Student: Which surface of the target does this binder cover? The target is a protein-glutamate O-methyltransferase from Silvanigrellaceae: MHELNDEVFLFFSRFIESEIGIQYNETNRYLLLSRIQNIAKFLNFSDIDSLWKDIKTHGVNESAKSLILDIATNNETSFFRDPHVFDFFKNEFILNIMKNKDKIRIWSAAASTGQEAYSLAMIMSELNEKGLNKSYEIIATDISERVLKQAENGTYSQLEIQRGLPMNLMVKYFDQVSIDNSSLPFYKVKKELSSHIKFMQLNLLNPWHHQGNFDIIFCRNVLIYQSVENKKQIISRFAKMLLPGGYLILGGAESLLQLSNDYDLEVFGNASVHKLKADIVQNI

The binder is a 94-residue minibinder that starts as: MTLEELKRKFPKVVEYIEKSGKSLIESAELLIKKEGVSYEEVKNAYKLLASMSDEELEEIYELRNGFDSYDDFEADLYAAVEAFEDLDEDEDEE

Tutor: It covers a loop running from Gly251 to Ser260, neighbouring strands carrying Leu265 and Ser272, and a helix bearing Val228, with Asn25 and Thr27 at the edge. The binder meets this surface mainly with its third and sixth helices. All the structures and binding effects here come from computation, and none from experiment.

Student: What happens with p.Glu29Pro/p.Glu94Gln in the binder?

Tutor: This mutant is predicted to bind worse than the start, our working design. Glu29, in the third helix, lies against the target's Ser255, Leu256 and Leu265, and hydrogen-bonds to His274 and the Leu256 backbone. Proline cannot make those bonds and tends to distort helices. Glu94, at the binder's tail, has no lasting contact, so I suspect the proline, although the replacements are not separated. The mutant has no reliable placement on the target.

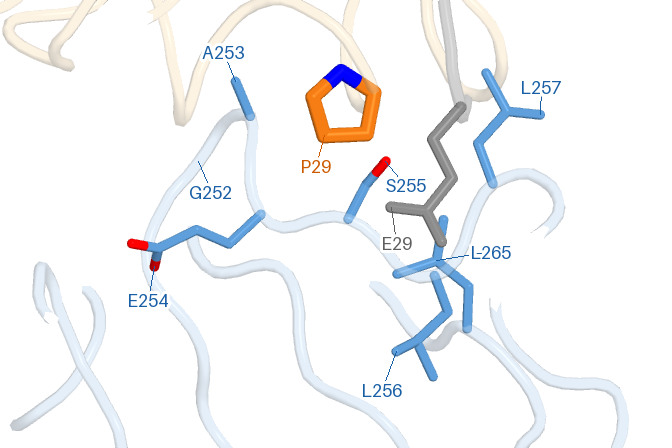
The p.Glu29Pro replacement near the target's Ser255, Leu256 and Leu265, with the old side chain gray, the new one orange and target residues blue. Here and below, any dashes link polar atoms that lie close in one sampled model; the text counts only contacts that most of the models share.

Student: And p.Ala28Met/p.Glu29Thr?

Tutor: Computed binding goes down, and the pose is uncertain. The binder's Ala28 only grazes the target's Leu257, so methionine might crowd that spot. Threonine is polar but probably too short to reach Glu29's partners. Either could be responsible.

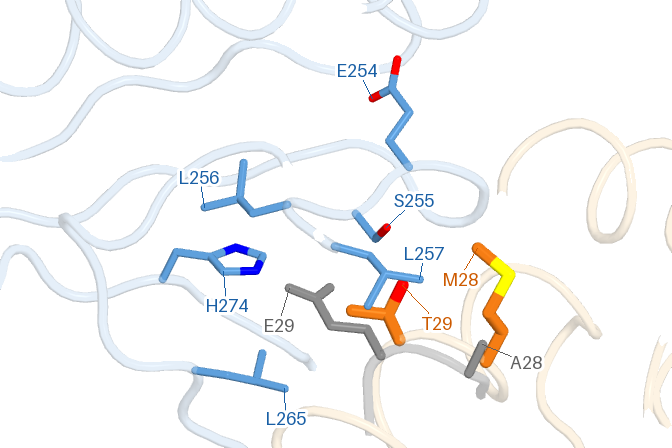
The p.Ala28Met/p.Glu29Thr mutant laid onto the earlier pose, beside the target's Leu256, Leu257 and His274.

Student: How about p.Glu29Val/p.Leu30Met?

Tutor: The modelled interaction gets weaker, with no dependable arrangement. The binder's Leu30 rests on the target's Leu265, a greasy contact methionine could plausibly keep. Valine has no side-chain hydrogen bonding to offer at 29, making it the likelier cause.

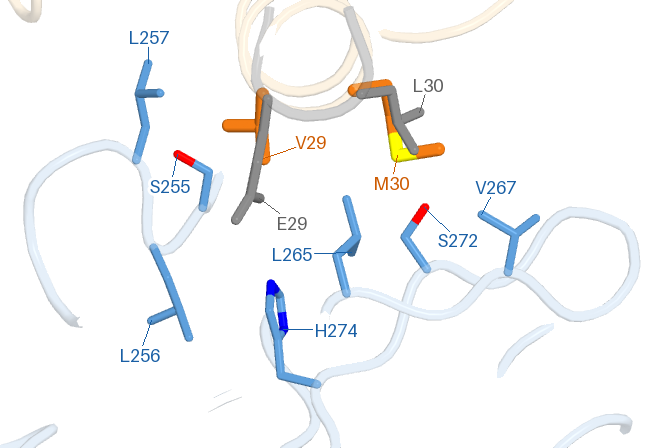
The p.Glu29Val/p.Leu30Met mutant laid onto the earlier pose, near the target's Leu256, Leu265 and His274.

Student: What does p.Glu26Asp/p.Glu82Arg do?

Tutor: It is predicted to be deleterious. The binder's Glu26 touches and hydrogen-bonds to the target's Ser272, while Glu82, in the sixth helix, bonds to Asn25 and Thr27. Shortening one and reversing the other's charge could disturb both sites, but the pose is too doubtful to tell.

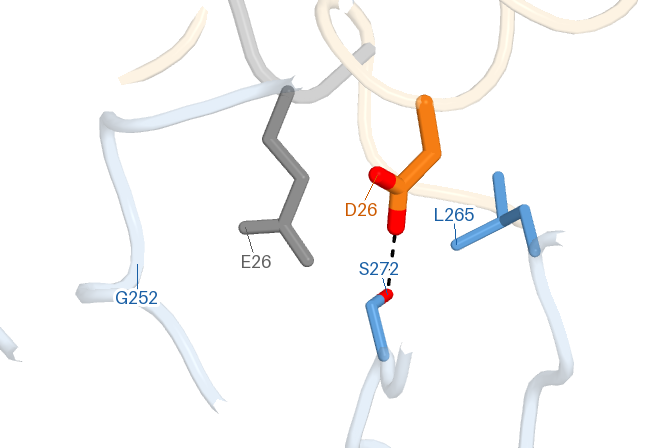
The p.Glu26Asp replacement beside the target's Gly252, Leu265 and Ser272.

Student: And p.Glu26Leu/p.Glu29Asp?

Tutor: It scores below the working design in the predictions, without a convincing pose. Leucine cannot hydrogen-bond to the target's Ser272, and aspartate keeps Glu29's charge with less reach. The start remains the working design.

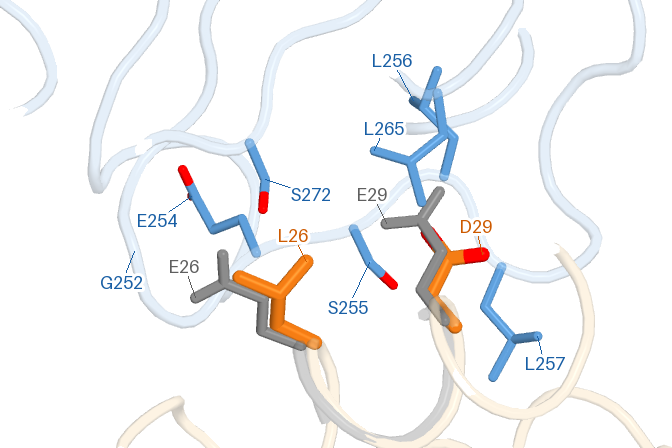
The p.Glu26Leu/p.Glu29Asp replacements near the target's Ser255, Leu256 and Ser272.

Student: What about p.Ala79Met/p.Ala83Ile?

Tutor: It is predicted to bind far better and becomes the working design. Neither alanine, both in the sixth helix, had a lasting target contact. Met79 now reaches the target's Tyr30 and Ile224, while Ile83 just brushes Ala253.

The binder also shifts. Its Glu26 settles against Gly252 and its Glu29 against Leu257 and His274, while the hydrogen bonds from Glu26 to Ser272 and Glu82 to Asn25 disappear. Added hydrophobic burial probably outweighs those losses, though neither replacement can take the credit alone.

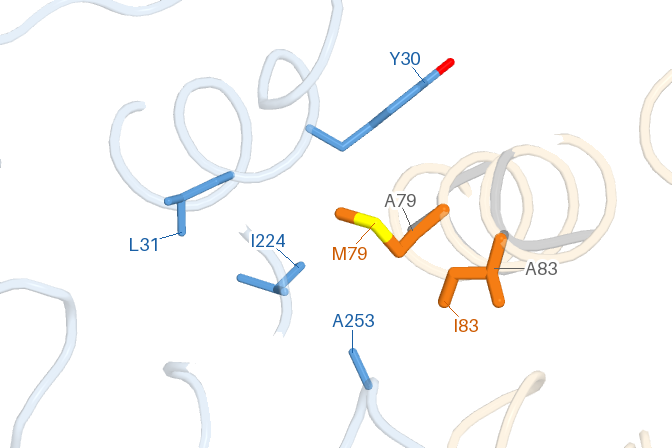
The p.Ala79Met/p.Ala83Ile replacements, with the old binder laid onto the new pose, near the target's Tyr30, Ile224 and Ala253.

Student: How does p.Glu29Ile fare?

Tutor: Computed binding goes down sharply, and no trustworthy pose emerges. Isoleucine might seem suited to the target's Leu257 and Leu265, but it cannot replace the glutamate's hydrogen bonds to Leu256 and His274. This lone replacement suggests that hydrophobic contact is not enough here.

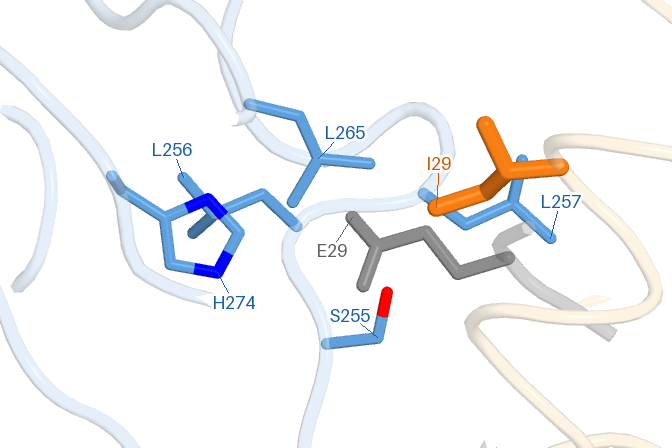
The p.Glu29Ile replacement among the target's Leu256, Leu257, Leu265 and His274.

Student: And p.Lys33Ile/p.Tyr39His?

Tutor: The modelled interaction gets much weaker. The binder's Lys33 lies along the target's Leu265, and Tyr39, in the fourth helix, leans on Gln258. A branched chain and a smaller ring may fit these spots less well, but with the placement unresolved, the contacts don't settle why.

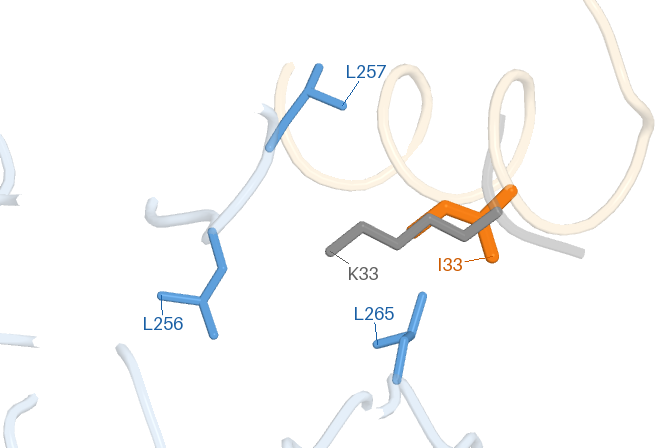
The p.Lys33Ile replacement near the target's Leu256, Leu257 and Leu265.

Student: What about p.Glu29Asp by itself?

Tutor: It is predicted to bind far worse, with no clear docking. The charge is unchanged and the side chain is just one carbon shorter. I infer that the carboxylate needs glutamate's length to reach the target's Leu256 backbone and His274.

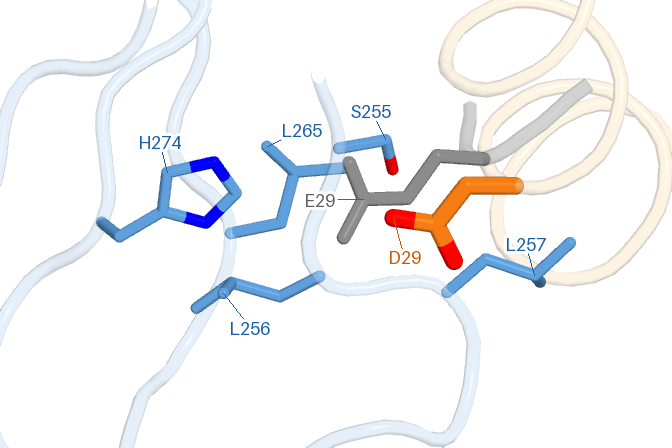
The p.Glu29Asp replacement near the target's Ser255, Leu256 and His274.

Student: What happens with p.Ile25Ser?

Tutor: That is predicted to be strongly deleterious, and the pose becomes unreliable. Ile25, in the binder's third helix, covers Ala253 and Glu254 of the target loop. Small, polar serine presumably leaves that patch unfilled.

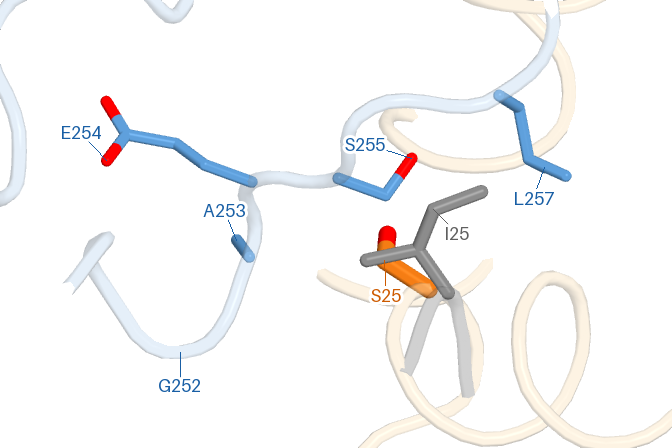
The p.Ile25Ser replacement beside the target's Ala253 and Glu254.

Student: And p.Asp71Met/p.Met79Tyr?

Tutor: Its predicted binding scores far below the working design's, with no settled pose. Asp71, in the binder's sixth helix, touches the target's Gln37 and shares a backbone hydrogen bond with it. At 79, a rigid tyrosine ring may not fit against Tyr30 and Ile224 as flexible methionine does. Either replacement could explain the drop.

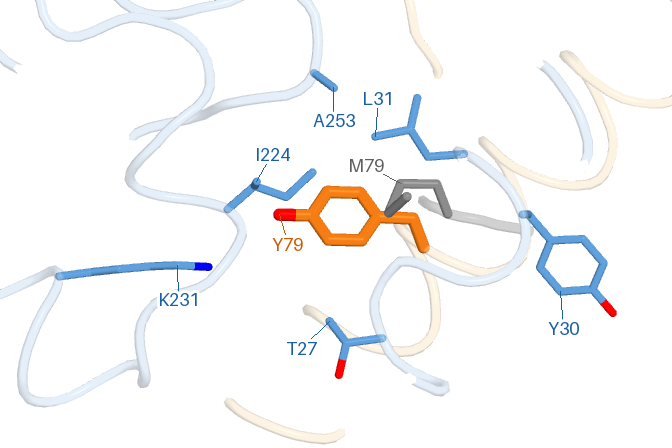
The p.Met79Tyr replacement near the target's Tyr30, Leu31 and Ile224.

Student: How about p.Lys22Leu?

Tutor: The modelled interaction gets stronger, and this becomes the working design. Lys22, in a binder loop, hydrogen-bonded to the backbone of the target's Asn270; leucine nestles against that residue instead. Glu26 picks up contact with Ser272, although Glu29 loses His274, hydrogen bond included, and Met79 loses Tyr30. Leucine may be easier to bury than a charged lysine, but the contacts alone don't explain the gain.

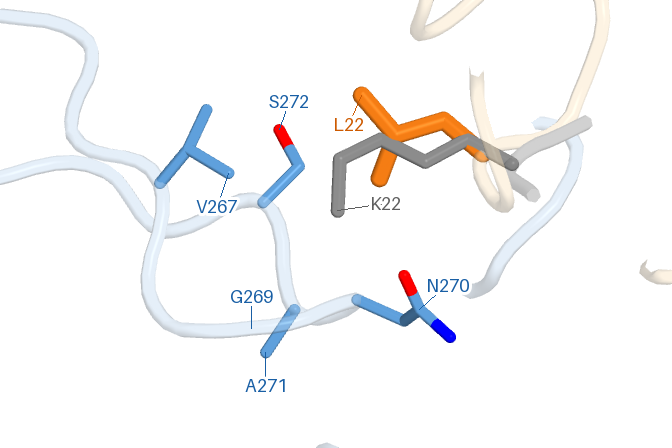
The p.Lys22Leu replacement near the target's Val267, Asn270 and Ser272.

Student: What does p.Leu87Phe do?

Tutor: Computed binding goes down, so leucine stays. In the sixth helix, Leu87 contacts the target's Val228, Leu257 and Gln258. Phenylalanine keeps these and adds Leu259, but the binder's Phe84 loses Leu257. The larger ring may gain its contact at a neighbour's expense.

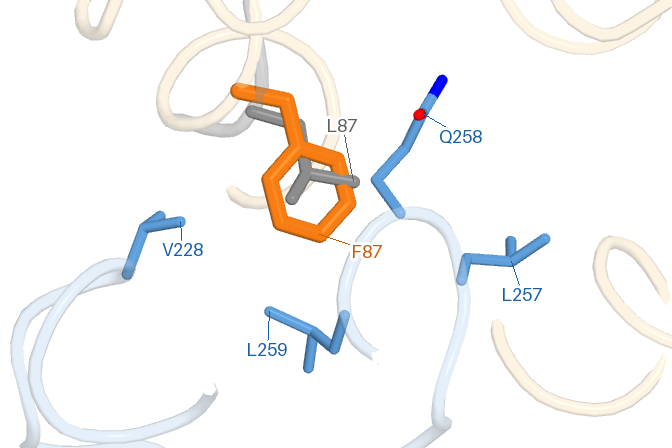
The p.Leu87Phe replacement among the target's Val228, Leu257, Gln258 and Leu259.

Student: And p.Glu26Gln/p.Asp90Ala?

Tutor: The pair is predicted to be beneficial and is kept. Gln26 still lies against the target's Gly252 and Ser272, and adds a hydrogen bond to the Gly252 backbone, plausibly because an amide can donate where a carboxylate cannot. Ala90, in the sixth helix, stays on Val228 but gives up aspartate's salt bridge to Lys232. Meanwhile the binder's Glu29 regains His274, hydrogen bond and all, and Glu82 rests against Thr27. The effects of the two replacements can't be told apart.

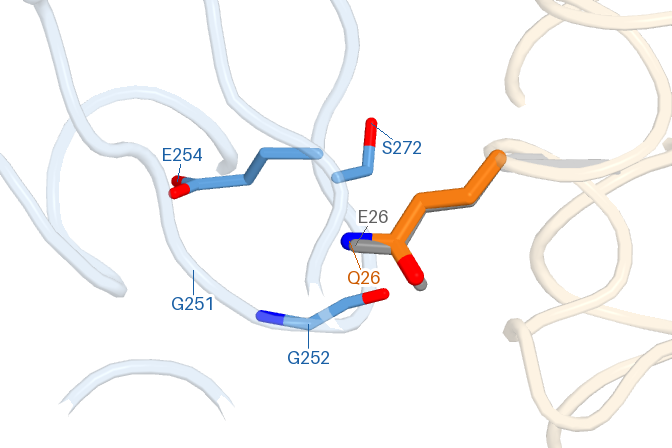
The p.Glu26Gln replacement near the target's Gly252, Glu254 and Ser272.

Student: Which design comes out best overall?

Tutor: That one, carrying p.Lys22Leu/p.Glu26Gln/p.Ala79Met/p.Ala83Ile/p.Asp90Ala. It is predicted to bind far better than the start, with a confidently modelled interface: MTLEELKRKFPKVVEYIEKSGLSLIQSAELLIKKEGVSYEEVKNAYKLLASMSDEELEEIYELRNGFDSYDDFEADLYMAVEIFEDLDEAEDEE

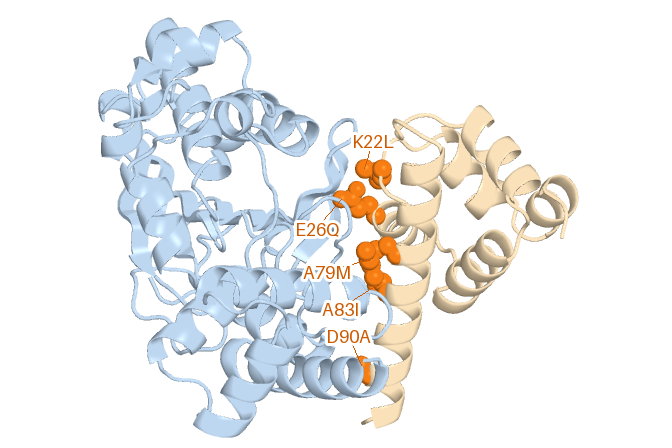
The whole final complex, with the target pale blue, the binder pale orange and side chains that differ from the start as orange spheres.

Student: So what does this target want from a binder?

Tutor: The predictions favor a full-length glutamate at binder position 29, bonding to the target's Leu256 backbone and His274, and a bulky hydrophobe like Ile25 over Ala253 and Glu254. They favor leucine at 22 against Asn270, and leucine over phenylalanine at 87 near Val228. With support only as pairs, they favor Met79, which reaches Ile224, with Ile83, and Gln26, which bonds to Gly252, with Ala90. Around these, the binder's Leu30 and Lys34 cover Leu265, while Ile32, Tyr39 and Phe84 gather around Leu257.

They argue against shortening Glu29 or making it nonpolar, and against a small polar residue at 25. The paired replacements at 33 and 39, and at 71 and 79, are also best avoided. Added bulk is favored where it reaches uncovered hydrophobic surface, and seems unhelpful where it displaces an existing contact.